# Side-chain swaps in a minibinder against a Listeria transferase

The target is a 4'-phosphopantetheinyl transferase family protein from Listeria grayi.

Target sequence: MLKLYYLNTQNSSKSMENYLLKKISYERFNKIKNLKYTTYRTLSLYSELVLRYSLMRDFAMTTQKICFMSNKYGKPFIKGHPNLHFNISHSKKVIVCAISTNNVGVDIEFTQKNLLHFI

Starting binder: MLDSDEELKRILENVDGAKEIDIDELMKQKPPDDDERRKVKVPDGDPIARVKAGNKIFILEFEPDDN

Every structure here, and every gain, loss or lack of change in binding, is computed rather than measured.

## Round 1

What happens when the starting binder takes M1Q at its N-terminus, D5T in helix 1 and I21K in strand 1?

Prediction: It is predicted to bind worse, so the starting design remains the baseline. Binder I21 packs against target L4 and pairs with its backbone, whereas K21 finds no lasting partner. Q1 loses a backbone hydrogen bond to target K23, T5 trades a bond to target T63 for packing on Y53 and R57, and the binder shifts. Putting a charge at a hydrophobic contact is a plausible cause, though no swap is tested alone.

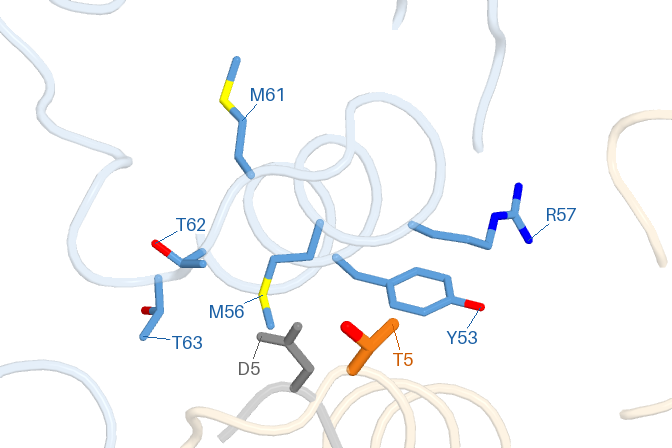
D5T near target Y53, M56, R57 and T63, with the old side chain gray, the new one orange and target residues blue. Only one of the repeated predictions is pictured each time, with dashes for its possible hydrogen bonds; a bond that most other predictions lack is treated as absent in the text.

## Round 2

How does the binder fare with E20Q and D22E in strand 1, plus V51P in strand 3?

Prediction: Far worse binding is predicted, and the swaps are dropped. In the baseline, E20 and D22 form salt bridges with target K3, and V51 rests against target L2. The variant has no reliable placement to inspect. Proline is a reasonable suspect, since it lacks a backbone NH and could distort a strand that pairs with the target.

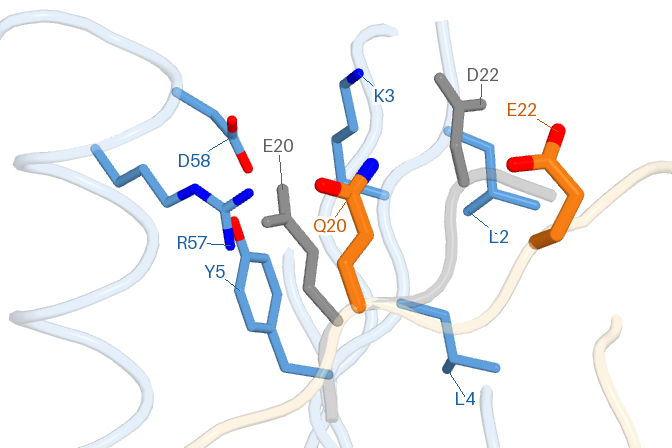
E20Q and D22E with target K3, Y5, R57 and D58.

## Round 3

What follows from the binder loop swaps L2N and G54Q, together with K52N in strand 3?

Prediction: The variant is predicted to bind worse, and the baseline stays. Binder L2, K52 and G54 originally make backbone hydrogen bonds with target K23, G105 and N103, respectively. Glycine may allow a loop shape that glutamine resists, but the new pose is too uncertain to show a cause.

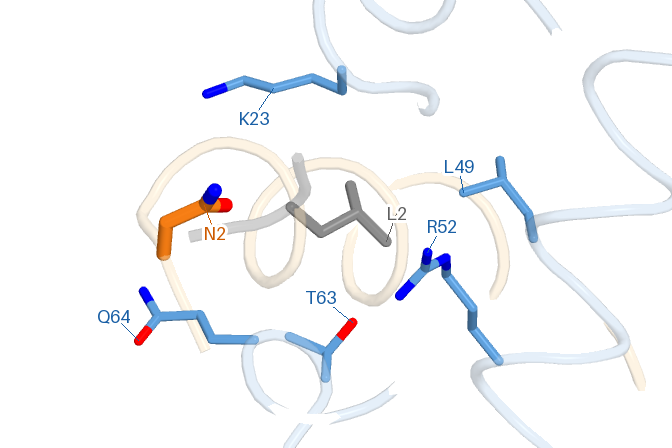
Binder L2N overlaid on the baseline pose, near target K23, L49 and R52.

## Round 4

Does binding change with binder L2Q near the N-terminus, K19V in strand 1 and A53F in strand 3?

Prediction: Predicted binding is about the same, so nothing carries forward. Binder A53 packs only on target L2, while the larger F53 also reaches target M1, S100 and N102. Binder Q2 gives up leucine's contacts with target K23 and L49, and V19 keeps the backbone bond to target Y6. Gains and losses may cancel.

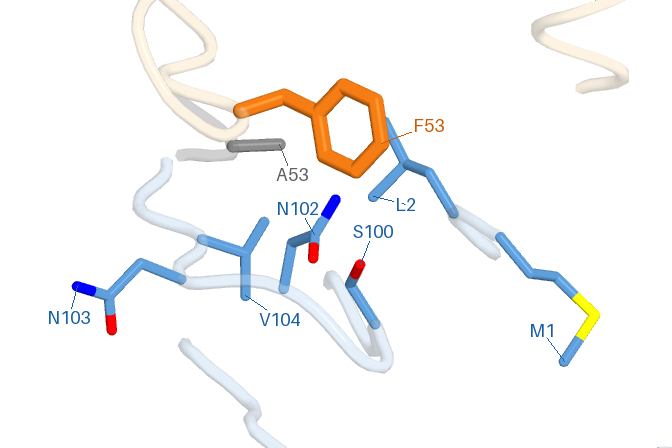
A53F beside target M1, L2, S100 and N102.

## Round 5

What is the effect of binder L2E, E7N in helix 1, and V51K and K52Q in strand 3?

Prediction: This combination is predicted to bind far worse and is discarded. The baseline sets binder L2 against target L49, E7 against target Y19 and V51 against target L2, while K52 pairs with target G105. The variant cannot be placed with confidence. Turning two hydrophobic contact residues into charged ones may be costly, because charges resist burial away from water.

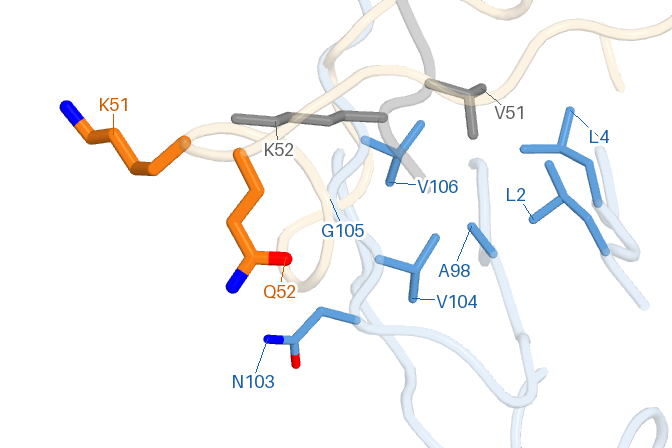
V51K and K52Q overlaid on the baseline pose, with target L2, L4, G105 and V106.

## Round 6

How does K9I, in the binder's first helix, do alone?

Prediction: The design is predicted to bind about as well as the baseline, which stays. Binder K9 lies against target Y53, and isoleucine keeps that contact while adding target M56. Elsewhere, binder L8 loses target Y53 and V15 loses target Y46, so the helix seems mostly to redistribute its packing.

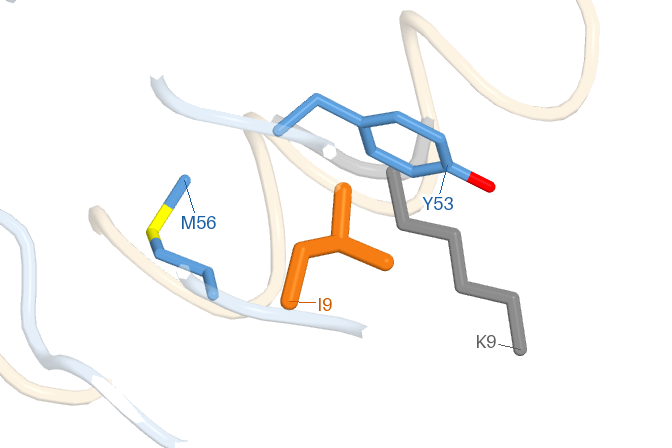
K9I with target Y53 and M56.

## Round 7

What does L12P do, further along the same helix?

Prediction: The binder is predicted to bind far worse, so leucine stays. L12 packs against target L49 and Y53, and with proline no dependable pose emerges. Proline removes much of that hydrophobic side chain and cannot donate a helical hydrogen bond, so it probably harms both the contact and the helix.

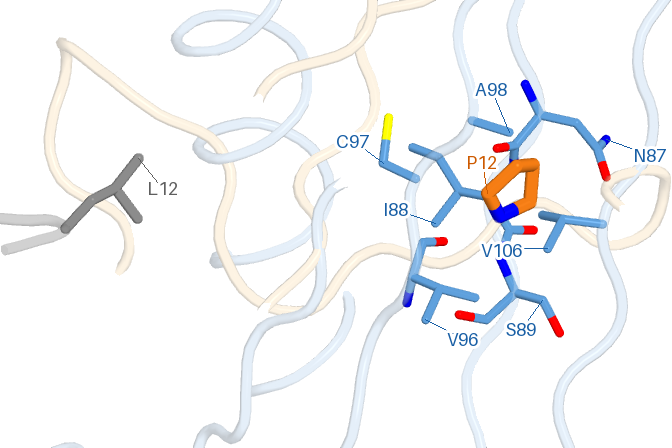
L12P overlaid on the baseline pose, with target N87, I88, S89 and V96 among the residues drawn.

## Round 8

Where do D3E in helix 1 and I21V and D22Q in strand 1 leave the binder?

Prediction: Binding is predicted to be essentially unchanged, and the baseline holds. E3 loses the salt bridge to target K23, and Q22 loses the one to target K3, suggesting that neither is essential. V21, branched and hydrophobic like isoleucine, preserves both packing and backbone pairing with target L4.

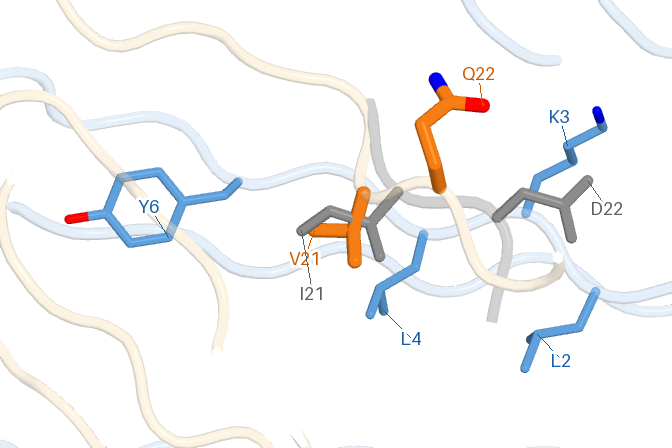
I21V and D22Q alongside target L2, K3, L4 and Y6.

## Round 9

What comes of D16F, at the end of the binder's first helix?

Prediction: It is predicted to bind better and becomes the baseline. D16 only grazes target N8 and N11. F16 packs among target L7, N8, S12, M16, L20 and Y46, and its backbone bonds to that of N8. As the only swap, it earns the credit. The likely reason is that a large nonpolar ring fills a largely hydrophobic site that a short, charged aspartate cannot use.

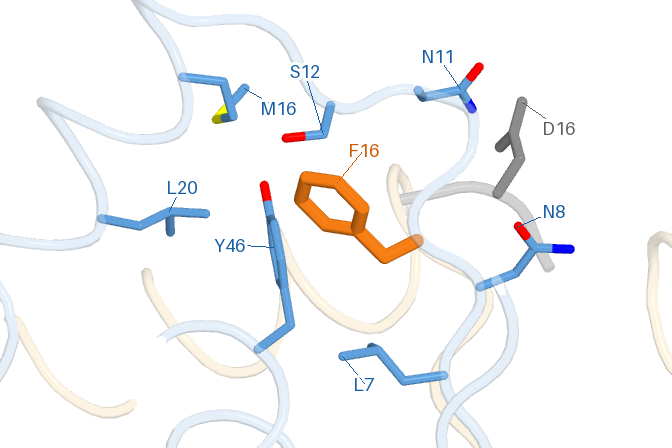
D16F among target L7, N8, S12, M16, L20 and Y46.

## Round 10

How does the binder respond to D24L in helix 2, D44S in a loop, I48R in strand 3 and F58L in strand 4?

Prediction: Worse binding is predicted, and none is kept. Binder L24 and L58 lose their predecessors' contacts at the target's N-terminus, around M1 and L2. R48 no longer pairs with the backbone of target E109, and S44 keeps a hydrogen bond to target N8 but loses Q10. The losses are too scattered to blame on one swap.

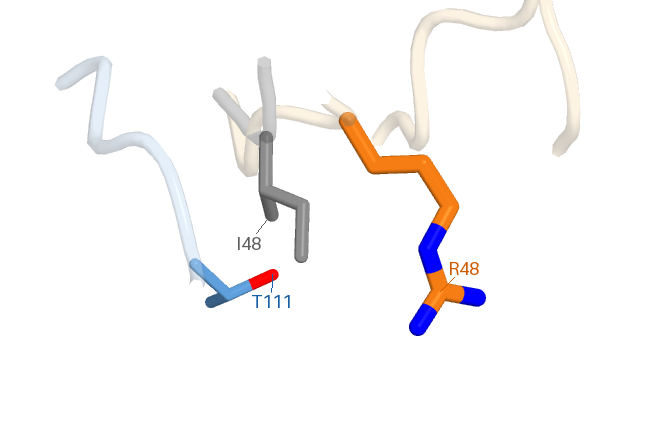
I48R near target T111, with the earlier binder overlaid on the new pose.

## Round 11

What if binder strand 1 takes K19I and E20A, and a loop takes D44N?

Prediction: The variant is predicted to bind much as before and is not adopted. A20 gives up salt bridges to target K3 and R57 but still packs on Y5 and R57. It also removes a negative charge near target D58, which may compensate. I19 adds packing on target Y6, while N44 trades hydrogen bonds with target N8 and Q10 for one with Y6.

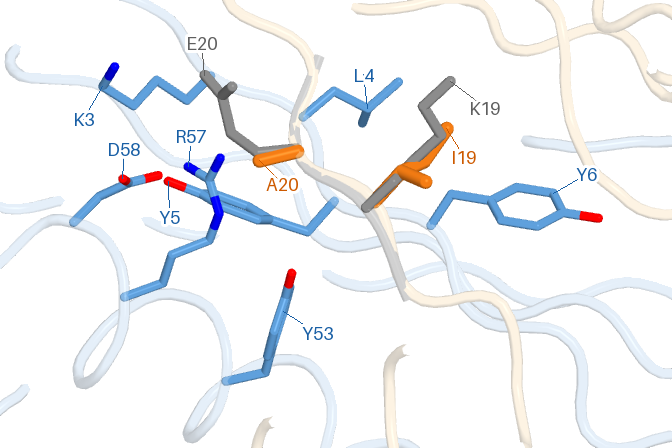
E20A and K19I with target K3, Y5, Y6, R57 and D58.

## Round 12

Does K19V by itself make a difference to the binder?

Prediction: No real change in binding is predicted, so the baseline keeps lysine. Valine retains the backbone bond to target Y6 and packs against it, while binder P43 loses its own packing there. Position 19 appears to contribute mainly through its backbone.

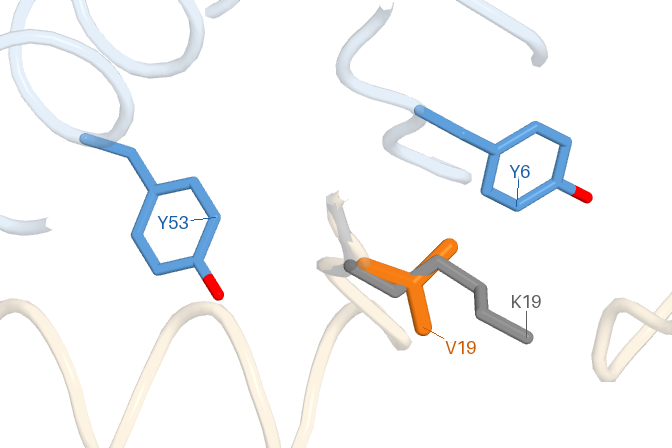
K19V with target Y6 and Y53.

## Round 13

What results from binder E20S in strand 1, D44N in a loop, and P47V and R50K in strand 3?

Prediction: The design is predicted to bind better, and all four swaps enter the baseline. Binder E20 sits near the like charge of target D58, whereas neutral S20 hydrogen-bonds to both R57 and D58. V47 adds target V94 to proline's contacts with I108 and F110, and neighboring binder D46 gains a backbone bond to target T111. N44 still bonds to target N8 and Q10, and K50 stays paired with target D107. Less repulsion and longer strand pairing may both help, but their shares cannot be separated.

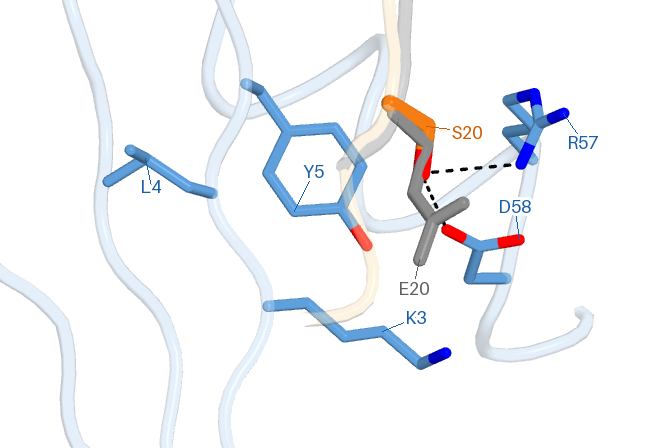
E20S near target K3, Y5, R57 and D58.

## Round 14

What happens when E7Q removes a charge from binder helix 1?

Prediction: Predicted binding stays level, and E7 remains. Glutamate hydrogen-bonds to target Y19 and forms a salt bridge with K23, while glutamine only brushes them. Binder S4 picks up a hydrogen bond to target K23, perhaps offsetting the loss.

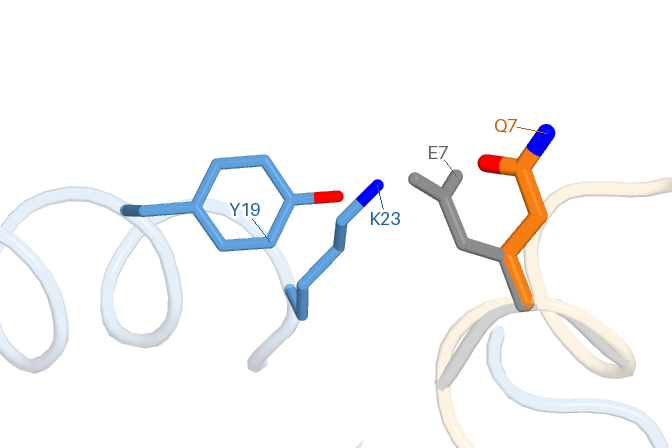
E7Q beside target Y19 and K23.

## Round 15

How do F16I in helix 1 and A49V and K52S in strand 3 affect the binder?

Prediction: It is predicted to bind about equally well, leaving the baseline in place. I16 holds on to target L7, S12 and Y46 but loses others, including M16 and L20. V49 packs on target L4 and V96, where alanine made little contact, and S52 adds a hydrogen bond to the backbone of target G105. The strand gains may balance the smaller residue at 16, or isoleucine may simply suffice.

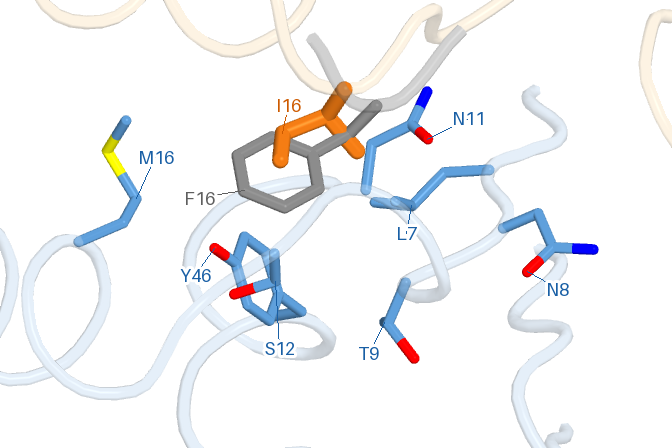
F16I with target L7, N8, S12, M16 and Y46.

## Round 16

Does shortening an acidic side chain in binder helix 1, with E13D, matter?

Prediction: The variant is predicted to bind similarly and is set aside. Both residues pack against target Y53 and hydrogen-bond to it, so either length apparently serves.

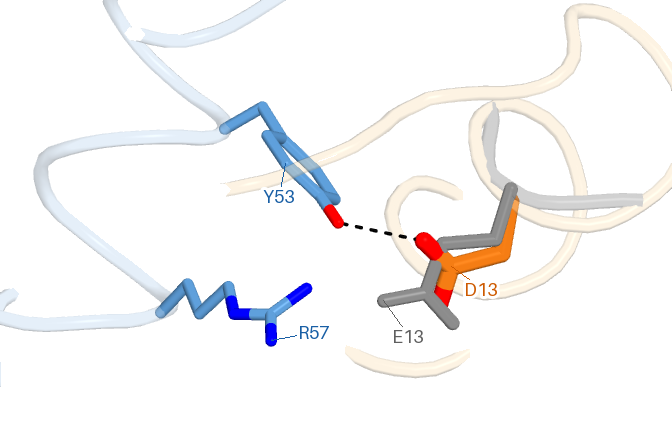
E13D near target Y53 and R57.

## Round 17

What about K9R in the same helix?

Prediction: Little change in binding is predicted, and the baseline stands. Binder K9 packs on target Y53 and M56, while arginine keeps only Y53. The charge is preserved, and the lost contact seems to count for little.

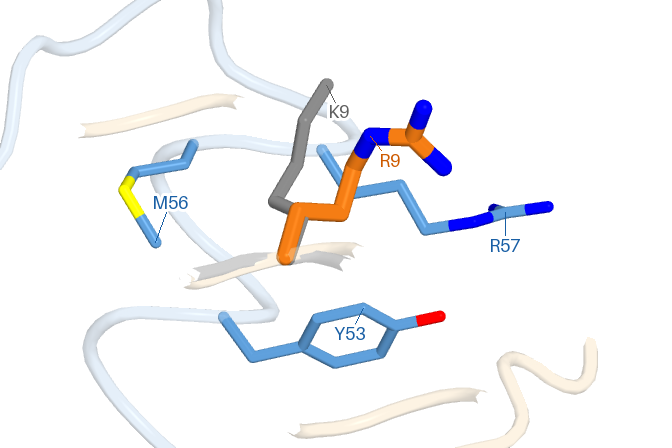
K9R with target Y53, M56 and R57.

## Round 18

How does the binder do with K19V and S20A in strand 1, plus F62L in strand 4?

Prediction: Better binding is predicted, and all three carry forward. V19 keeps the backbone bond to target Y6. A20 still packs on target Y5 and R57 but loses serine's hydrogen bonds, and L62 largely withdraws from target L4 and Y6. Elsewhere, binder D5, G45 and D46 gain hydrogen bonds to target T63, Y6 and T111, respectively. The binder may settle differently, but contacts at the swapped positions do not explain the gain.

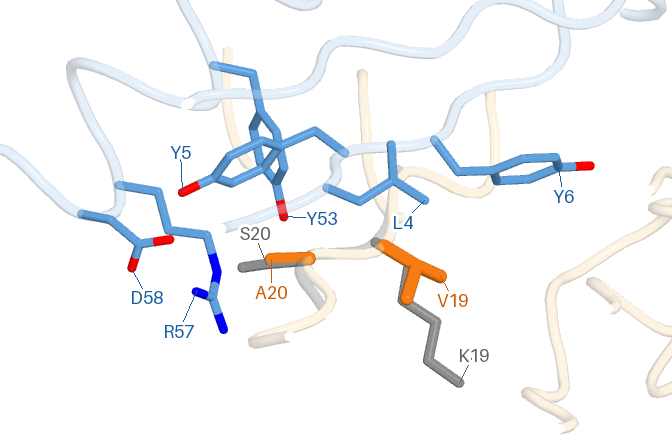
S20A and K19V alongside target Y5, Y6, R57 and D58.

## Round 19

What is the outcome of S4E and K9I in binder helix 1, with I59D in strand 4?

Prediction: This variant is predicted to bind better and becomes the baseline. E4, like serine, only skims the target, and position 59 has no stable target contact before or after. I9 keeps target Y53 and M56 but leaves R57, which now forms a salt bridge with binder E13. Removing lysine's charge may favor that bridge, yet K9I alone is neutral in round 6, so the credit belongs to the set.

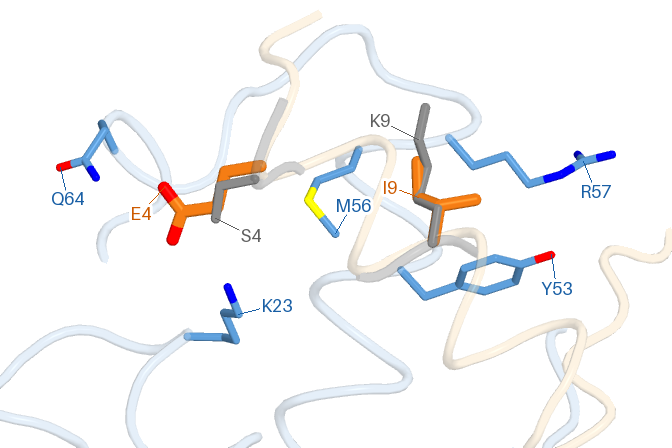
K9I and S4E with target K23, Y53, M56, R57 and Q64.

## What this target wants from a binder

The best design is that of round 19, predicted to bind far better than the start. It carries S4E, K9I, D16F, K19V, E20A, D44N, P47V, R50K, I59D and F62L.

Final binder: MLDEDEELIRILENVFGAVAIDIDELMKQKPPDDDERRKVKVPNGDVIAKVKAGNKIFDLELEPDDN

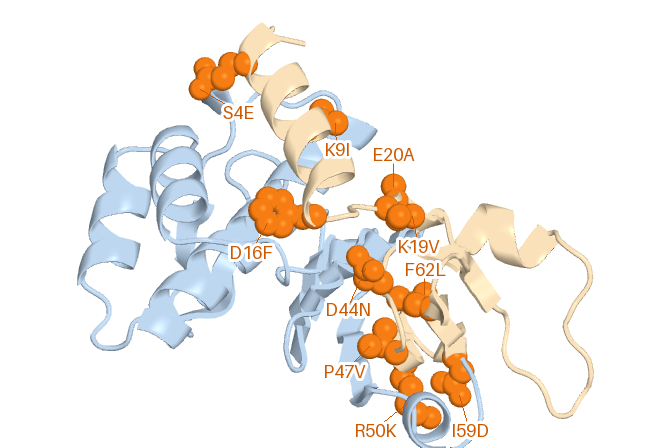
The final complex, with the target pale blue, the binder pale orange and side chains that differ from the start as orange spheres.

The predictions favor a hydrophobic face on binder helix 1, where L8, I9 and L12 cover target L49, Y53 and M56. The clearest gain comes from a large nonpolar residue at binder position 16, reaching target M16, L20 and Y46. Polar positions 7 and 13 on this helix tolerate the conservative swaps E7Q and E13D.

They also favor backbone pairing along two strands: binder 19 and 21 with target Y6 and L4, and binder 48, 50 and 52 with target E109, D107 and G105. Branched hydrophobic side chains suit binder positions 21, 47 and 51. The best designs have a small, neutral residue at 20, beside target R57 and D58, although that change is never tested alone.

The predictions argue against proline at binder position 12. Less directly, since the evidence comes from combined swaps, they also disfavor proline at 51, positive charges at 21, 48 and 51, and glutamine in place of the loop glycine at 54.